The target is a PadR-family DNA-binding transcriptional regulator from Bacillota: MKLKFKSGRHAPSFVLLMLAEEPAYGGLLLEKFEKRVPYNRMDSAATYRVLKELEKCGAIESYWDTPLSGRPKKWYRITAYGWDLLEEFKEDIYQSLRGLEFFLEMYRDIKKERREP

The starting nanobody, numbered sequentially along its chain, is: QVQLQESGGGLVQPGGSLRLSCAASGFTFSDYGMSWVRQAPGEGREWVSYINKKGDRIYYADSVKGRFTIARDNVKNTLYLLMDSLKSDDTAVYYCARHSRVRGSNSFPGIEPVWGQGTQVTVSS

Co-folded model of the target and the binder:
């Protein structure tokens, strides 16, 4: 079972986190999500929407890189404000995790005590 | 009614010092991270420094590290940039900018920073 609120709720956090590791273009981010993020739910539309919003607020900035034998690509990199925003996102994720841990802990205690049918 | 007003610019010789101020009004200053950004004639904007809302996370562009100091006074609602060892390359209009306030990814706004009007710094011999 996939937990919708996890991937959709924290999409800006994961995009910014990947860009904090290194600059990337949209296609590279999609590849990284698929290969590295368990239960990844980021699709192309969501990723590009998040990139637009992060750039608009100044958390990332873009530049064009033209390889010798390919099309120009629009790369993104994290800004100083982006690093501060990533700390806020980390705290938001920590609070979400505490809530999920409470759920699992309570479920386990109920099952032990009730000896369910 | 959000306002950012820079002051303290002027003409200074190479090696000199200046202190820029940015007076903030119309919002709760202590809730926001702030930047200094500069624009030299005929060039794009160049980020200079960032300070978070509490003042405990500070960043500088490599071009100014060790020479510039960003600070804020959340009682007086004022952002500062202390500039030492000024060079001709530091000649620019300096702007302060207020970044978006974000309290979590599900309340994330794609809101552009609010900019001040700028103050001119000219470094010439």

All structures and outcomes here come from computational prediction, not from experiment.

Problem: What do N106P and I111M do in the binder's CDR3?

Solution: The variant scores about level with the starting design, which remains the current lead. Proline rests more fully against target R9, while methionine, like isoleucine, only grazes target K56 and C57. Hydrogen bonds to target D92 and K56 disappear elsewhere, perhaps cancelling any gain.

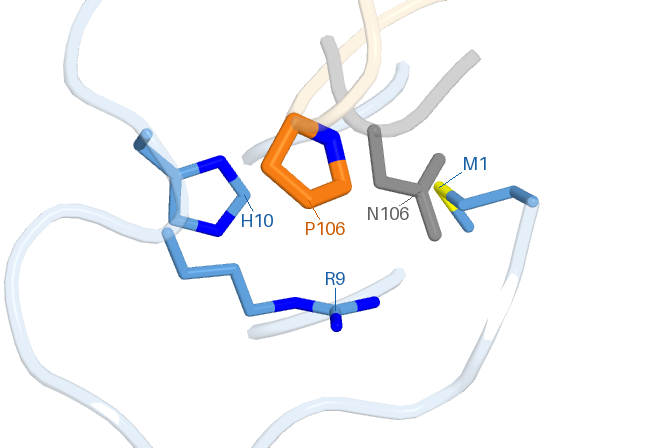
N106P near target R9 and H10, with the old side chain gray, the new one orange and target residues blue. Only one of the repeated predictions is pictured each time, with dashes for its possible hydrogen bonds; a bond that most other predictions lack is treated as absent in the text.

Problem: How does CDR3 respond to the smaller residues of S100G and F108L?

Solution: The pair is computed to be favorable and is carried forward. Glycine loses a backbone hydrogen bond to target Y81, and leucine gives up most of phenylalanine's broad packing around target P12, L54 and F89. However, the binder shifts: its framework W47 meets target C57 and G58, and its H99 hydrogen-bonds to the C57 backbone. This new seating may explain the gain.

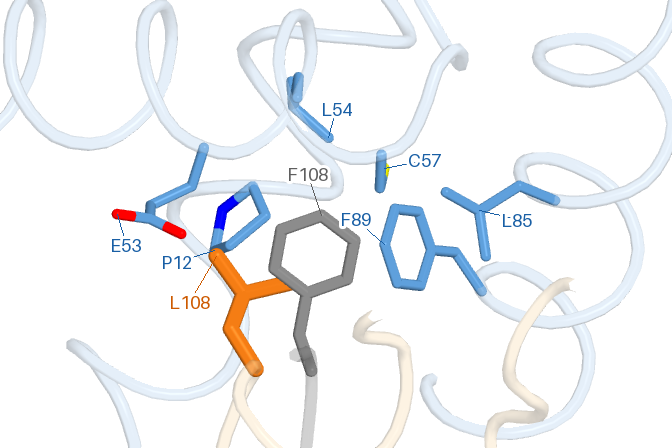
F108L among target P12, L54, C57 and F89.

Problem: What follows from Y50R in CDR2 with G104A in CDR3?

Solution: This design is predicted to bind far worse. Binder Y50 had packed against target A80, Y81 and D84 and hydrogen-bonded to D84, while binder G104 made a backbone hydrogen bond to target R9. The variant cannot be placed reliably, so its contacts are unknown.

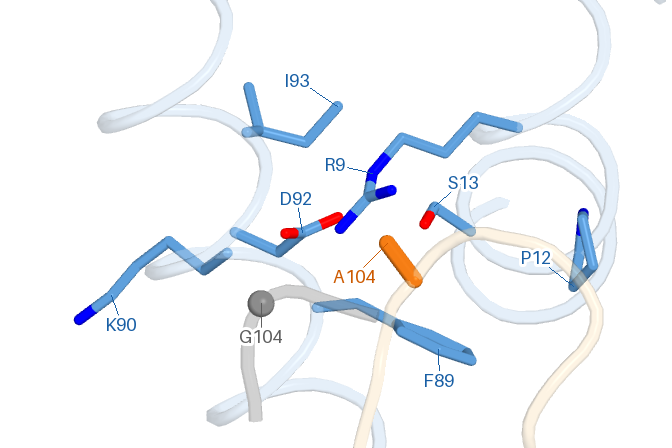
G104A, overlaid on the earlier pose, near target R9, F89 and D92.

Problem: What about the conservative pair Y50F and, in CDR3, E112D?

Solution: It scores far below the current lead, with no dependable pose. Phenylalanine lacks the hydroxyl that likely bonds to target D84. Binder E112 had no stable contact, but its shortening may contribute too.

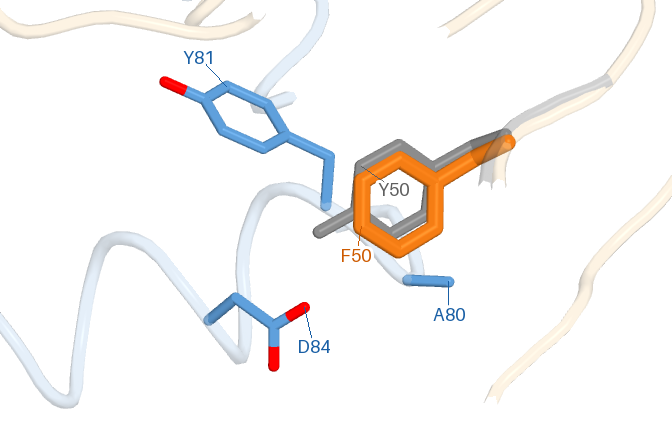
Y50F, overlaid on the earlier pose, beside target A80, Y81 and D84.

Problem: How do G55S in CDR2 and I111L in CDR3 fare?

Solution: They are expected to help, and both join the current lead. Isoleucine lay against target L85, whereas leucine also reaches F89, suggesting a better fit to this hydrophobic patch. Binder position 55 stays off the target, though the binder's nearby R57 gains packing against target A80 and W83.

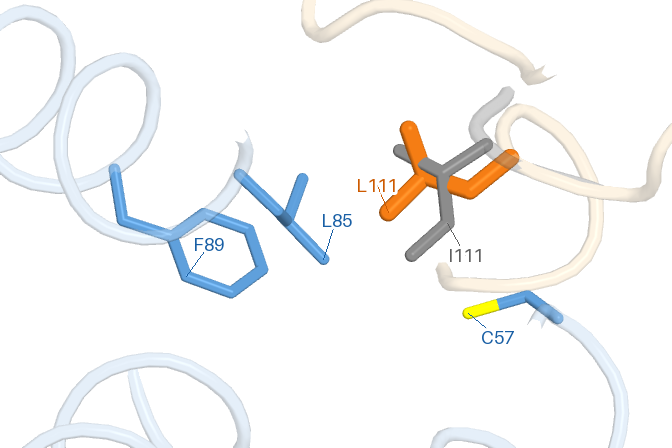
I111L beside target C57, L85 and F89.

Problem: What if H99L and G100V make the start of CDR3 more hydrophobic?

Solution: The result is a much poorer predicted binder, of uncertain pose. Leucine cannot reproduce histidine's hydrogen bond to the target C57 backbone. Valine may crowd the spot where glycine's backbone had regained a bond to target Y81.

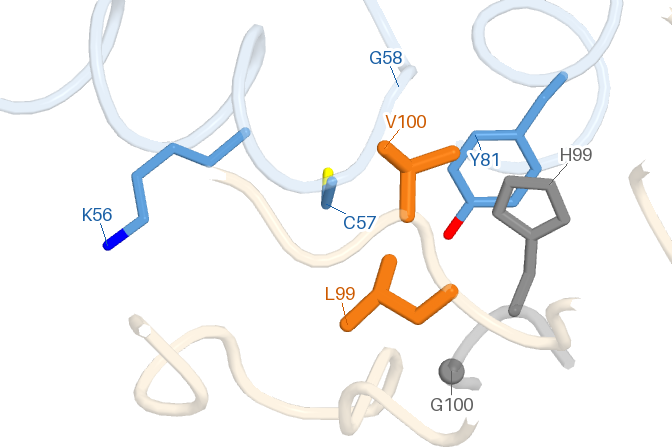
H99L and G100V, overlaid on the earlier pose, near target C57 and Y81.

Problem: What comes of pairing Y50N with G104W?

Solution: This step is computed to be strongly unfavorable, and no trustworthy pose emerges. Asparagine probably cannot replace the ring's packing against target A80 and Y81, and tryptophan may be too bulky where glycine brushed target R9.

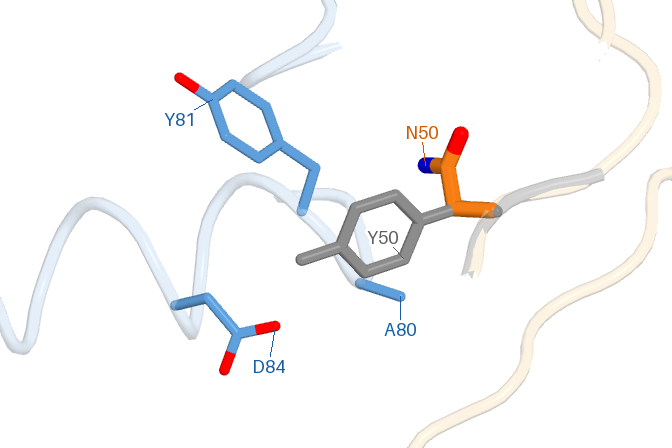
Y50N, overlaid on the earlier pose, with target A80, Y81 and D84.

Problem: How does CDR3 take S105L together with the reversal L111I?

Solution: The design scores below the current lead. Binder position 105 goes from grazing target R9 to a backbone hydrogen bond with it, but isoleucine trades target F89 for C57. That fits a preference for leucine at 111, although neither change is tested alone.

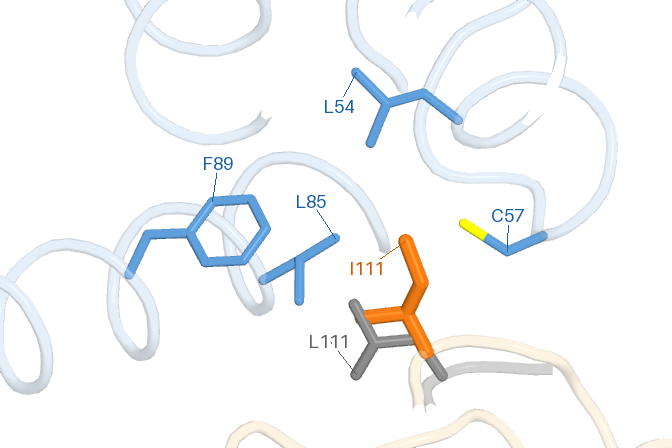
L111I among target L54, C57, L85 and F89.

Problem: What happens when Y50V and R57I put aliphatic residues into CDR2?

Solution: They are expected to hurt badly. In a shifted pose, valine retains only target A80, and isoleucine loses arginine's packing and its salt bridge to target D84. Depriving that aspartate of two polar partners is a plausible cause.

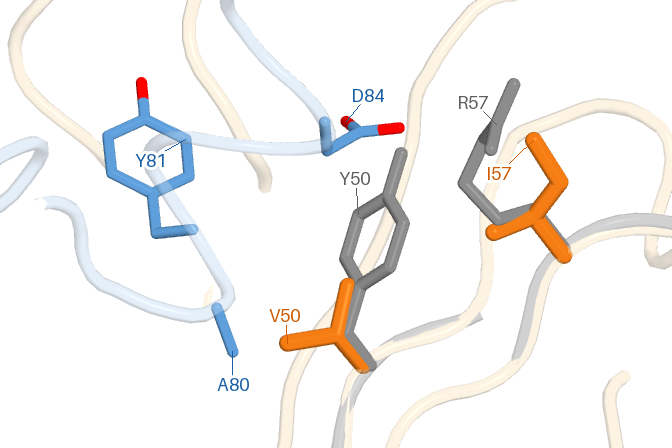
Y50V and R57I near target A80, Y81 and D84, with the old binder overlaid on the new pose.

Problem: Where do S55G and R57N, both in CDR2, leave the design?

Solution: It is predicted to bind worse. Asparagine hydrogen-bonds to target D84 and the A80 backbone, apparently a poor exchange for arginine's charge and its reach to target W83. Binder position 55 makes no lasting contact either way, though an indirect effect is possible.

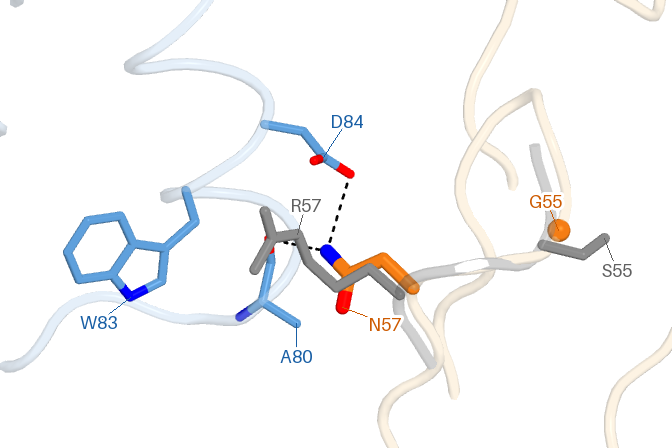
R57N and S55G with target A80, W83 and D84.

Problem: What is the effect of R101N and L108P in CDR3?

Solution: The variant scores far below the current lead and has no reliable placement on the target. Neutral asparagine cannot keep the salt bridge between binder R101 and target E88. Proline replaces a leucine that has come to lie against target P12, E53 and L54, and its rigid ring may also distort the loop. Either change could be responsible.

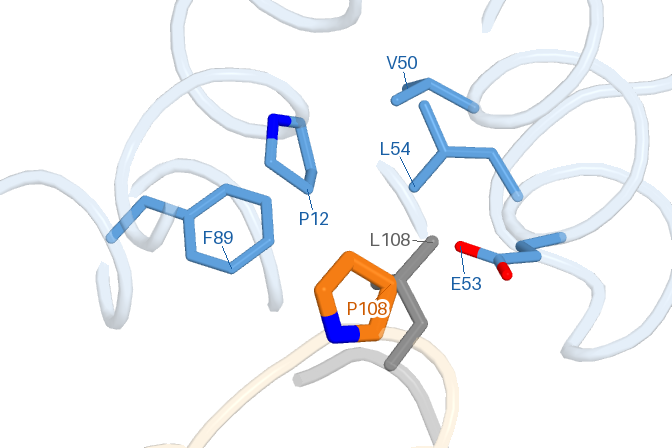
L108P among target P12, E53, L54 and F89.

Problem: How do the ring-bearing replacements Y50W and R57H compare with the current lead?

Solution: Together they are computed to be unfavorable. Tryptophan preserves tyrosine's packing but not its hydrogen bond to target D84, and histidine holds none of arginine's contacts. Packing alone seems insufficient here.

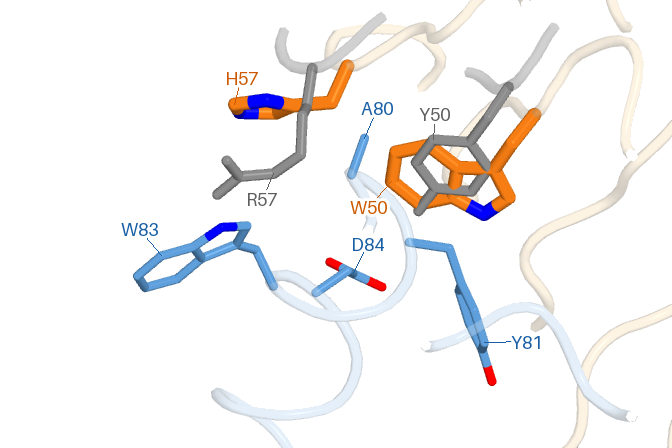
Y50W and R57H beside target A80, Y81, W83 and D84.

Problem: What if R57H comes instead with V102Y in CDR3?

Solution: This is a poorer predicted binder than the current lead. Tyrosine keeps valine's contacts with target E88, F89 and D92, adding packing against L85 and a hydrogen bond to D92. Histidine touches target A80 and hydrogen-bonds to D84, but lacks arginine's salt bridge and its contact with W83. Those losses may outweigh whatever tyrosine adds.

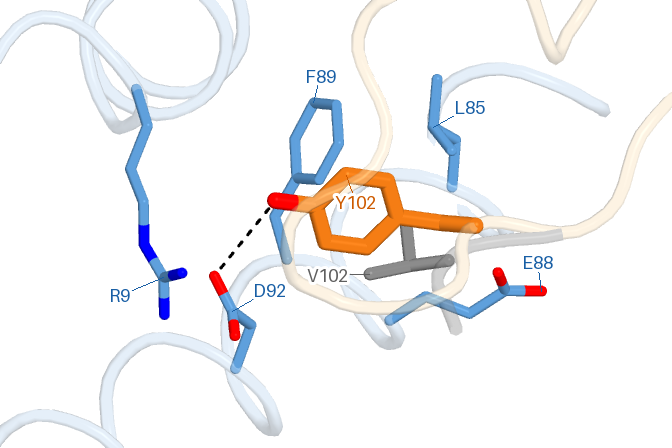
V102Y among target L85, E88, F89 and D92.

Problem: How does the design fare with two leucines, Y50L and V102L?

Solution: It is predicted to bind much worse, and the pose moves. Binder L50 still meets target A80 and Y81 but has no polar group to offer D84. Binder L102 stays against target F89 and D92, yet loses valine's packing and backbone hydrogen bond with E88. Loosening the hold on two acidic residues at once may account for the size of the drop.

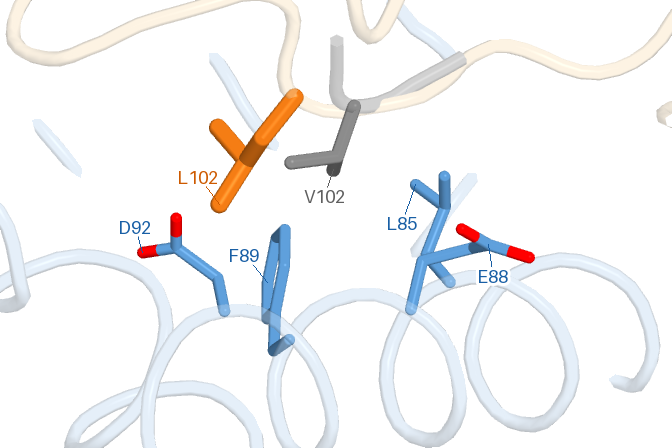
V102L near target L85, E88, F89 and D92.

Problem: What do N106D and L111W bring to CDR3?

Solution: These changes are expected to hurt severely. Aspartate, like asparagine, only brushes target R9; it also grazes K6 but forms a salt bridge with neither. Tryptophan lies against target K56 instead of L85 and F89, which suggests that it is too large for leucine's place on the hydrophobic patch.

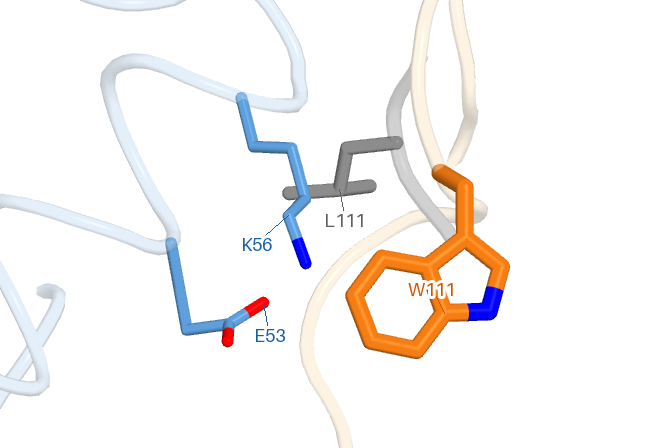
L111W near target E53 and K56, with the old binder overlaid on the new pose.

Problem: What results when V102K and L111N make CDR3 more polar?

Solution: The step scores below the current lead. As the binder shifts, lysine gains a salt bridge to target D92 but lacks valine's backbone hydrogen bond to E88. Asparagine gives up leucine's packing against target L85 and F89 and merely skims C57. A polar amide is probably a poor match for that nonpolar surface.

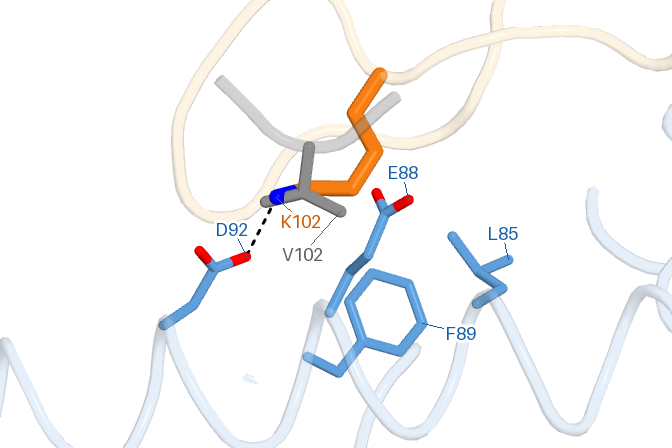
V102K with target L85, E88, F89 and D92.

Problem: Where do N106S and L108N in CDR3 take the design?

Solution: It is predicted to bind better and becomes the current lead. Binder position 106 goes from a glancing contact with target R9 to a backbone hydrogen bond, and binder R103 gains one to R9 as well. Asparagine at 108 abandons leucine's packing against target P12, E53 and L54 and finds no lasting partner. The loop may settle better around R9, though neither change can be credited alone.

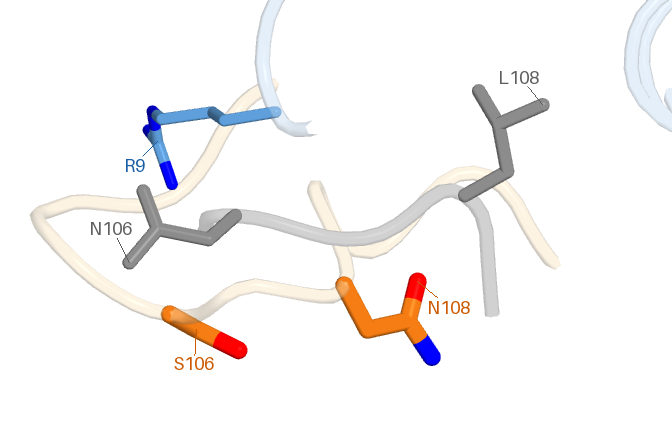
L108N and N106S with target R9, the old binder overlaid on the new pose.

Problem: What do E112D and P113S do at the end of CDR3?

Solution: The pair is computed to be highly unfavorable. Glutamate lightly touches target K56 and proline rests on target C57, whereas neither replacement holds a contact. Farther away, binder Y50 and R57 lose target A80, and binder G100 loses its bond to target Y81. Proline's stiffness may help position the binder, but E112D features in two large drops and could also be at fault.

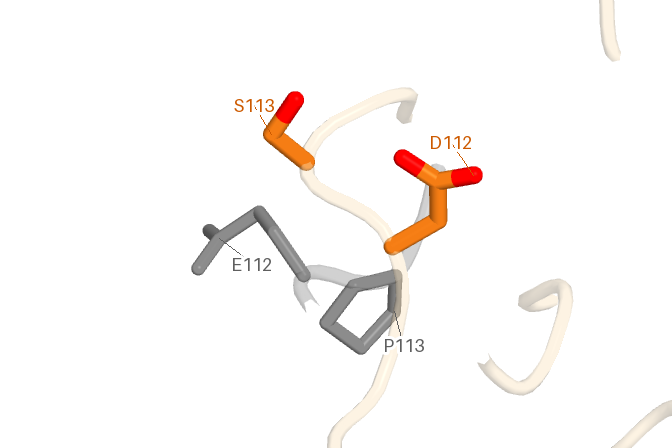
P113S and E112D, with the old binder overlaid on the new pose and no target residue near enough to draw.

The best design overall carries G55S, S100G, N106S, F108N and I111L. It scores far above the starting nanobody, and its interface is predicted with moderate confidence. Its sequence is: QVQLQESGGGLVQPGGSLRLSCAASGFTFSDYGMSWVRQAPGEGREWVSYINKKSDRIYYADSVKGRFTIARDNVKNTLYLLMDSLKSDDTAVYYCARHGRVRGSSSNPGLEPVWGQGTQVTVSS

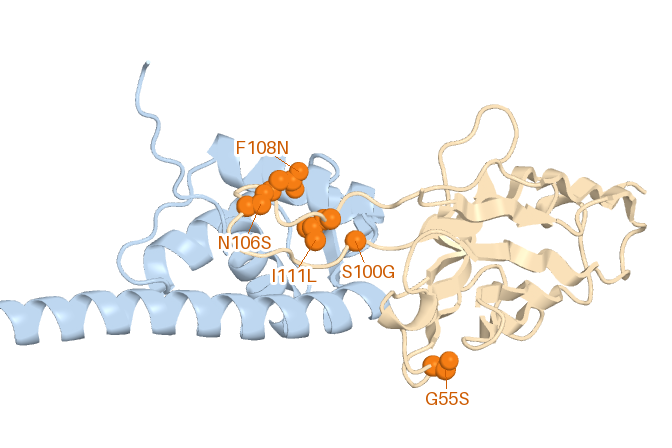
The whole final complex, with the target pale blue, the binder pale orange and the side chains that differ from the start as orange spheres.

The predictions favor a binder that gives target D84 two polar partners while covering A80, Y81 and W83 around it. Tyrosine at binder position 50 supplies a ring and a hydrogen bond, and arginine at 57 supplies reach and a salt bridge. Every step replacing either scores lower, although changes always come in pairs, so single-position preferences are inferences.

Around target C57 and Y81, the favored binder keeps W47 and P113 for packing, H99 for its hydrogen bond, and a small glycine at 100. Modest hydrophobic side chains do best nearby: leucine at 111 against target L85, and valine at 102 against target E88, F89 and D92. Target R9 is held through backbone hydrogen bonds from binder R103 and S106, and binder position 108 needs no large hydrophobic residue, despite its broad packing at the start.

The predictions argue against removing the polar groups at binder positions 50, 57 and 99, or placing a bulky or polar residue at 111. More tentatively, they discourage proline at 108 and replacing binder R101, G104, E112 or P113.